The starting design is an antibody Fv that lies across strands and loops of its target, Hypervirulence associated protein TUDOR domain-containing protein. All three VH CDRs meet the target, while VL contributes through CDR-L3. Nothing here has been assayed: every structure and every effect on binding is a model's prediction.

Target: MSEEFKQGDKVEWKTSQGKTTGEVEKKLTSPTEIKGHHVAASKDHPEYLVKSEKTGKEAAHKPDALDKVEE

Starting design: VH: EVQLVQSGAEVKKPGSSVKVSCKASGGSFRYSTISWVRQAPGQGLEWMGAIFVVFDVTNYAQKFQGRVTITADESTSTAYMELSSLRSEDTAVYYCARKALDSPPEYYWGQGTLVTVSS VL: NFMLTQPHSVSESPGKTVTISCTRSSGSITSSNVQWYQQRPGSAPTTVIYENSERPSGVPDRFSGSIDSSSNSASLTISGLKTEDEADYYCQSWDSSKYEMIFGGGTKLTVL

Folding the sequences together gives this model.
């Protein structure tokens, strides 16, 4: 497995407004299609719900879009 | 053991509104999608819209845009669907259905709420 | 939106096998996962197949789902038919361009 994350991991990712940081909230393993949020998660290809420390908003990202932030 | 319990049957007059509740238990409410689906007597299933609870994002079927409002209250694990400007053709059983984002992925359905619109 | 077309009714004898079709009118059936729901008279729907062919816990293995991209359709197959299988069956998929859930018209299965 390339990158695995757990709840509480500090991560950073890219947004339309630049890089932001936050925490992993939940591992997602089920796909869903709702306007504004396309989650293609499966058991074999999970995605991670992350919460921005700047805005408090949640987003779902594939593992390769997330980088762990060292403490 | 996911369970969805809906509010009781309602009789409404044309032109009024109805708000149906759907209380979830036995699974994550926050990490779920709640869809609302109705079924008129003798008819098939008709999707009305859904809420992606954690994102607080709603999507409505075009037919219901402007008449339906779907909300969720995480503190009570309850979703709501409100349909306004009721007509007789809105007489139906209204179902909520929940799909988890974190497993299991199948929909679980509430028991249904009969809404009768009569003049 | 596309349509999902199911036969209005099918019937078959106990112990036999029935297949219920679900044909997509435009775009590919493979563009989104297909679910199947069973609705017994007077009851809420229950899921019998999700993600094209997966069976929820508690659903017997005589229920199976499949996709045929050449006919642009999904199928629900029920083998070893029992009288309790008599119900309405709905296929369902997702219109990703409109972000809407699409149901088939439903099929009444009669077990005679």
């Amino acid at each position: 497995m390339s990158e695995e994350f757990k709840q509480g991991d500090k991560v950073e990712w890219k947004t339309s407004q630049g890089k932001t940081t936050g925490e992993v909230e939940k591992k997602l393993t089920s796909p869903t299609e709702i306007k504004g949020h396309h989650v293609a998660a499966s058991k074999d290809h999970p995605e991670y719900l992350v919460k921005s420390e700047k805005t408090g908003k949640e987003a779902a990202h594939k593992p390769d879009a997330l980088d762990k932030v060292e403490e | 053991e996911v369970q969805l319990v809906q509010s009781g049957a309602e009789v409404k007059k044309p032109g009024s509104s109805v708000k149906v509740s759907c209380k979830a238990s036995g699974g994550s409410f926050r990490y779920s999608t709640i869809s609302w689906v109705r079924q008129a007597p003798g008819q098939g299933l008709e999707w009305m819209g859904a809420i992606f609870v954690v994102f607080d994002v709603t999507n409505y079927a075009q037919k219901f845009q402007g008449r339906v409002t779907i909300t969720a209250d995480e503190s009570t694990s309850t979703a709501y669907m409100e349909l306004s400007s009721l007509r007789s053709e809105d007489t139906a059983v209204y179902y909520c259905a929940r799909k988890a984002l974190d497993s299991p992925p199948e929909y679980y359905w509430g028991q249904g709420t009969l809404v009768t619109v009569s003049s | 939106n596309f349509m999902l077309t199911q036969p209005h009714s099918v019937s078959e004898s106990p112990g036999k096998t029935v297949t219920i079709s679900c044909t997509r009118s435009s775009g590919s059936i493979t563009s989104s996962n297909v679910q199947w729901y069973q609705q017994r008279p007077g009851s809420a729907p229950t899921t019998v197949i999700y993600e094209n062919s997966e069976r929820p816990s508690g659903v017997p293995d005589r229920f199976s789902g499949s996709i045929d991209s050449s006919s642009n359709s999904a199928s629900l197959t029920i083998s070893g038919l029992k009288t309790e299988d008599e119900a309405d069956y709905y296929c369902q998929s997702w219109d990703s361009s409109k972000y809407e859930m699409i149901f088939g018209g439903g099929t009444k299965l009669t077990v005679l």

Numbering is sequential along each chain, and binder residues are marked VH or VL. VH R30 and VH Y31 face the strand carrying target E25 and K26. CDR-H2 covers a patch that includes target I34, H37, V39 and L49, CDR-H3 follows target T29 to T32, and VL Y99 rests against target I34 and K35.

Round 1 tries VH D102→N, and it seems from the prediction that the variant binds less strongly than the starting design. The aspartate forms a salt bridge with target K26. Asparagine has a similar shape but no charge, so the charge probably matters, although the variant cannot be placed reliably on the target.

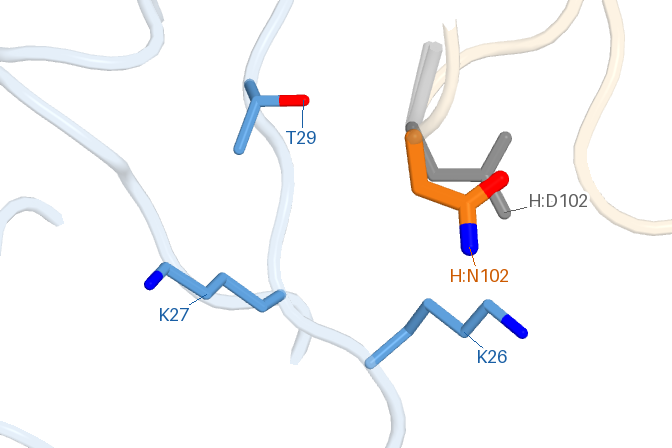
VH D102→N, with the old side chain gray, the new one orange and target K26, K27 and T29 blue. Only one of the repeated predictions is pictured each time, with dashes for its possible hydrogen bonds; the text counts only contacts that most of the models share.

Given VH R30→K in round 2, the variant is expected to roughly equal the starting design. Lysine keeps both salt bridges, to target E25 and E58, suggesting that either positive side chain serves. Arginine stays.

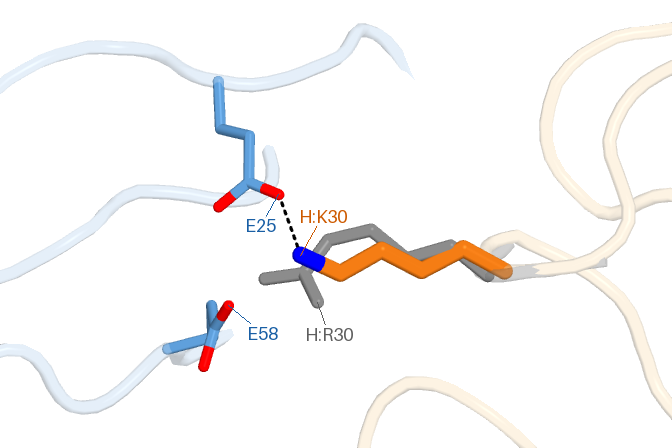
VH R30→K beside target E25 and E58.

In round 3, the VL Y99→W variant, set against the starting design, is predicted to be an equivalent binder. Tryptophan still lies on target I34 and K35 and also reaches E33. The extra contact brings no evident benefit, and tyrosine stays.

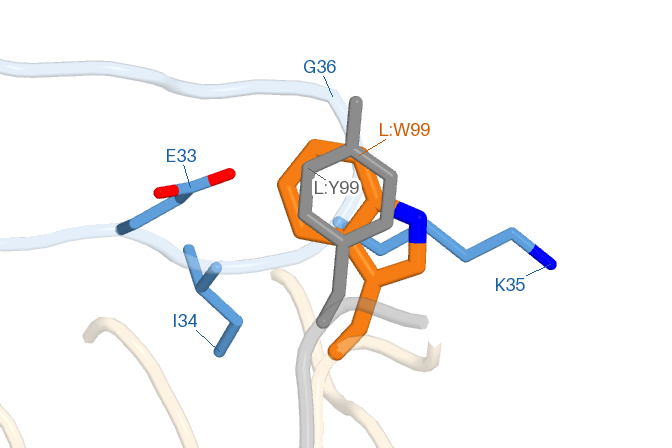
VL Y99→W with target E33, I34, K35 and G36.

When VH F52→A is applied in round 4, predicted binding strengthens greatly. Phenylalanine touches target T32, I34, H37 and V39, whereas alanine reaches only I34. However, VH F55 now meets target V39, and VH K99 gains a salt bridge to target E33. The bulky ring may have kept its neighbours from settling against the target. This variant becomes the best design so far.

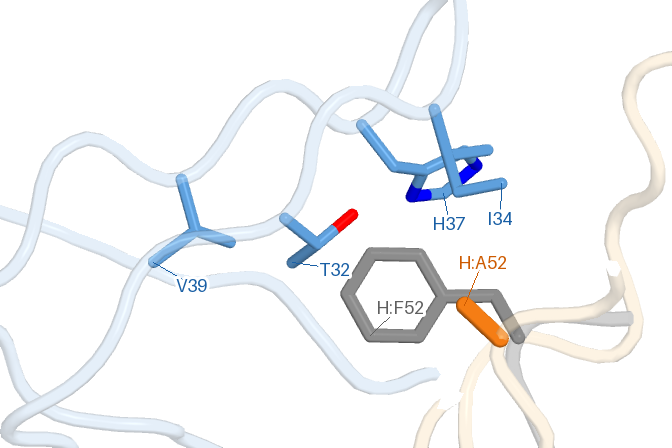
VH F52→A among target T32, I34, H37 and V39.

Round 5 compares VH L101→V with the best design so far: much weaker predicted binding. The backbone hydrogen bonds to target T29 and S30 survive, but the shorter valine no longer touches target T32. Leucine's reach appears important, and it is retained.

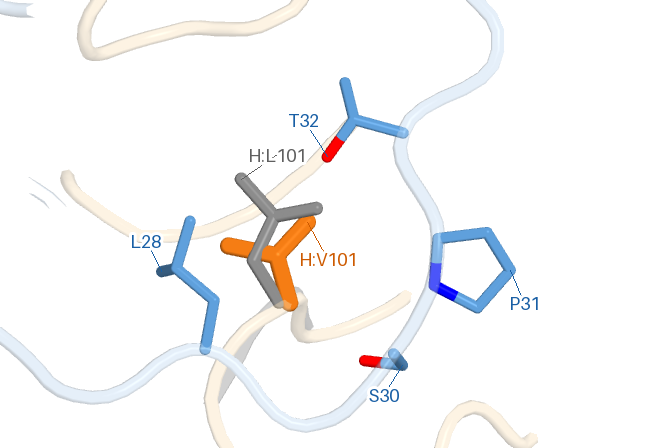
VH L101→V near target L28, S30, P31 and T32.

Round 6 tries VH V54→R, which in the model seems to bind far less strongly than the best design so far. Valine sits against target E58. Arginine might seem a natural partner for that glutamate, but no dependable structure emerges. Crowding by the long side chain is one possible cause, and valine stays.

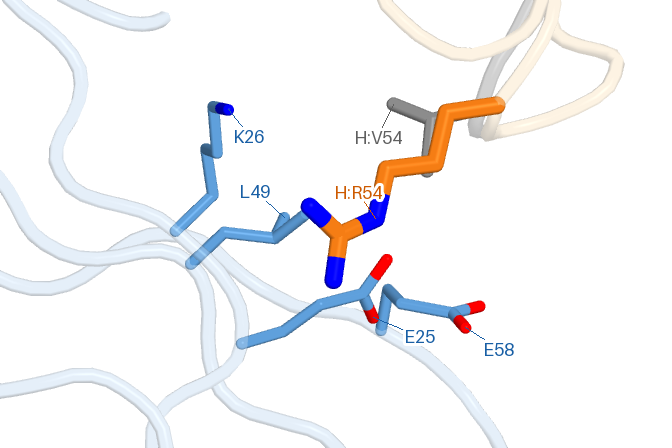
VH V54→R, laid onto the earlier design's pose, with target E25, K26, L49 and E58.

Given VH A50→W/N59→W in round 7, the variant is expected to about match the best design so far. VH W50 spreads over target T32, E33 and I34, where alanine only grazed I34. VH W59 lies on target I34 and K35 but gives up asparagine's hydrogen bonds to the target backbone, and the salt bridge from VH K99 to target E33 disappears. Added packing may be offset by lost polar contacts. Neither substitution is kept.

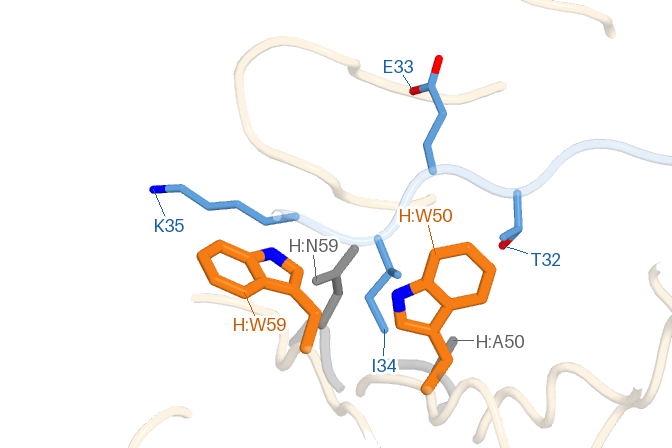
VH A50→W/N59→W along target T32, E33, I34 and K35.

In round 8, the VH T33→L/S103→G variant, set against the best design so far, is predicted to be a stronger binder. Leucine brushes target E33 and I34 instead of T32, and the glycine backbone hydrogen-bonds to target T29 as well as S30. VH F55 also gains contact with target T32, and VL Y99 with target H38. Glycine's flexibility or leucine's larger nonpolar surface could help, but their effects cannot be separated. Both are carried forward.

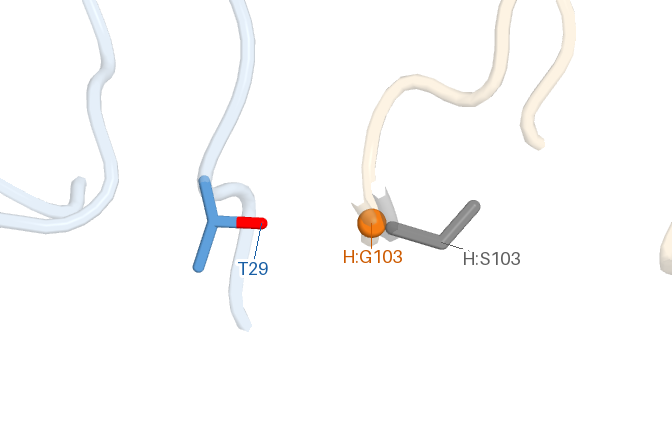
VH S103→G beside target T29.

When VH K99→I is applied in round 9, binding is expected to weaken sharply. Lysine donates a hydrogen bond to the backbone of target P31 and pairs with target E33. Isoleucine can do neither and only skims target S30. The site appears to need a long, positively charged side chain, and lysine remains.

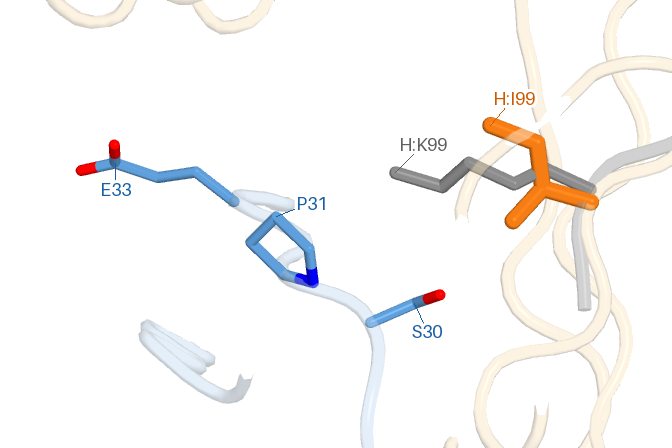
VH K99→I with target S30, P31 and E33.

Round 10 sets VH A52→R against the best design so far: far weaker computed binding. Alanine fits against target I34, while the arginine variant has no reliable placement. Since phenylalanine also fares worse than alanine here, limited room is the simplest inference. Alanine stays.

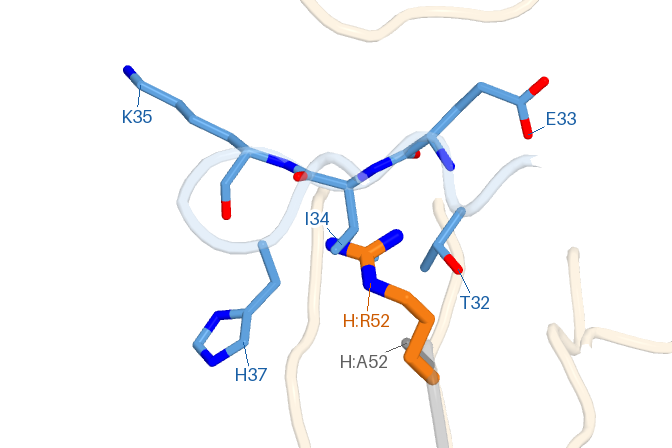
VH A52→R, laid onto the earlier design's pose, with target T32, E33, I34, K35 and H37.

Round 11 tries VL K98→E, and the prediction suggests that it binds more strongly than the best design so far. The lysine makes no lasting contact, whereas glutamate forms a salt bridge with target K35. VL Y99 gains a hydrogen bond to target H38, although VH A52 loses touch with target I34. Reversing the charge plausibly turns repulsion into attraction, and the substitution is kept.

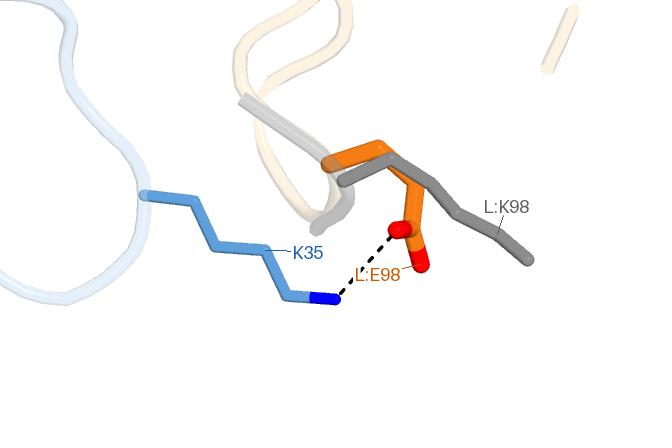
VL K98→E beside target K35.

Given VH F55→M/VL S97→G in round 12, the variant is expected to fall far short of the best design so far. Phenylalanine spans target T32, H37, V39, L49, E58 and A59, of which methionine retains only L49 and E58. Glycine loses serine's glancing contact with target K35, and the VL bonds gained in round 11 vanish. Losing the ring is a likely cost, but either substitution may contribute. Both are discarded.

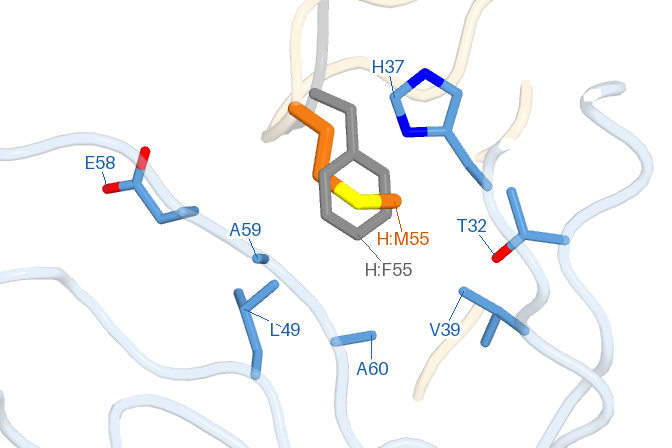
VH F55→M among target T32, H37, V39, L49, E58, A59 and A60.

In round 13, the VH Y31→W variant is modelled as a much weaker binder than the best design so far. Tyrosine hydrogen-bonds to target E25 while lying against E25, K26 and L49. Tryptophan keeps target K26 and L49 and adds L28, but loses E25, as does VH R30. The larger ring, lacking a hydroxyl, probably disrupts this polar network. Tyrosine stays.

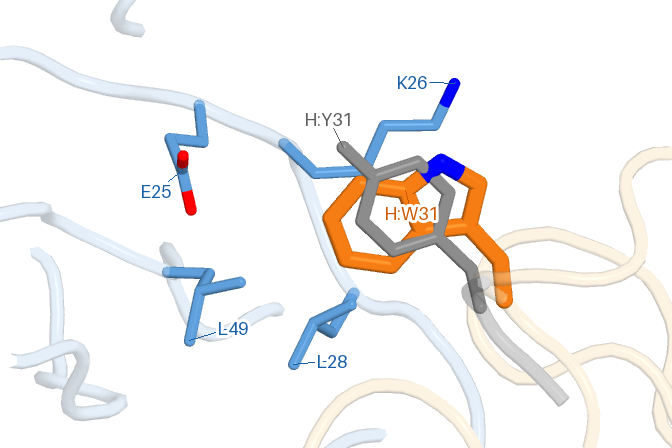
VH Y31→W with target E25, K26, L28 and L49.

When VL Y99→D is applied in round 14, modelled binding weakens greatly. Tyrosine covers target E33, I34, K35 and H38 and hydrogen-bonds to the histidine. Aspartate touches only target K35, and VL E98 loses its salt bridge. Together with the earlier tolerance of tryptophan, this points to a need for a broad aromatic surface. The substitution is dropped.

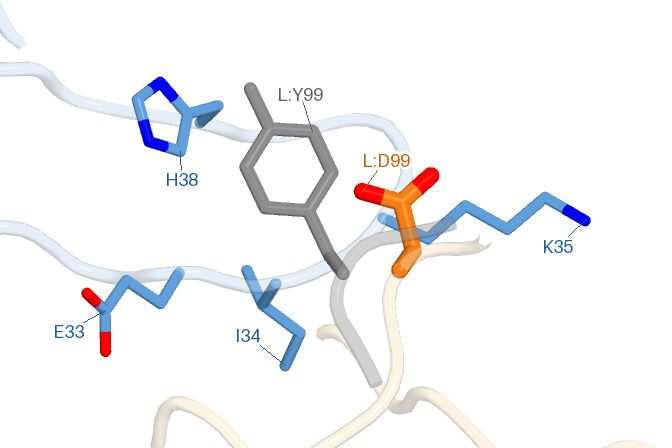
VL Y99→D with target E33, I34, K35 and H38.

Round 15 weighs VH Y31→E against the best design so far: much weaker predicted binding. The variant's position on the target is too uncertain to read contacts from. Glutamate removes the ring and would put a negative charge near target E25, both plausible penalties, and it is not kept.

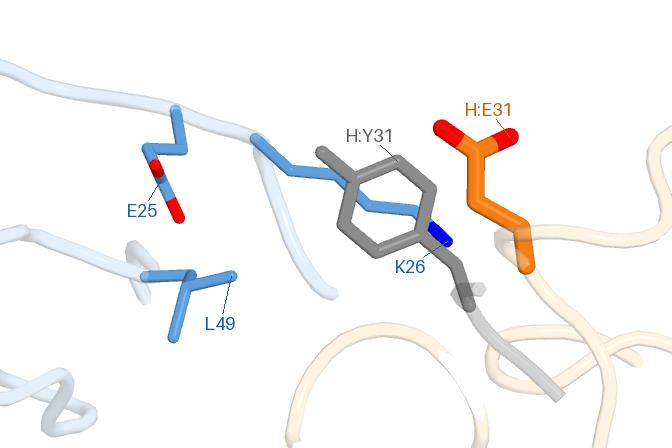
VH Y31→E near target E25, K26 and L49.

The best design overall carries VH T33→L/F52→A/S103→G and VL K98→E. It is predicted to bind far more strongly than the starting design, and its interface is modelled with confidence.

Final design: VH: EVQLVQSGAEVKKPGSSVKVSCKASGGSFRYSLISWVRQAPGQGLEWMGAIAVVFDVTNYAQKFQGRVTITADESTSTAYMELSSLRSEDTAVYYCARKALDGPPEYYWGQGTLVTVSS VL: NFMLTQPHSVSESPGKTVTISCTRSSGSITSSNVQWYQQRPGSAPTTVIYENSERPSGVPDRFSGSIDSSSNSASLTISGLKTEDEADYYCQSWDSSEYEMIFGGGTKLTVL

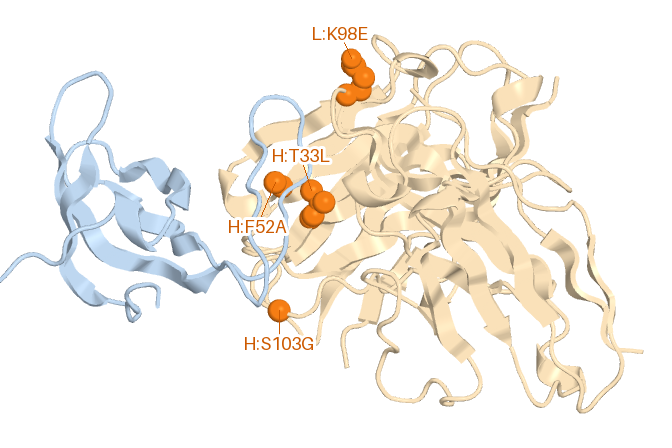
The final complex, with the target pale blue, the binder pale orange and side chains that differ from the start as orange spheres.

Against this target, the predictions favor aromatic packing supported by complementary charges. Tyrosine at VH 31 supplies a ring and a hydrogen bond to target E25, and an aromatic residue at VL 99 covers target I34 and K35. Phenylalanine at VH 55 bridges loop and strands, though it was never varied alone. The favored charges are positive at VH 30 for target E25 and E58, positive at VH 99 for target E33, negative at VH 102 for target K26, and negative at VL 98 for target K35.

The predictions also favor a close fit: alanine at VH 52, a compact residue at VH 54, leucine at VH 101, and leucine at VH 33 together with glycine at VH 103. They argue against bulk at VH 52, arginine at VH 54, shortening VH 101, removing the paired charges, and replacing either contact tyrosine with an acidic residue.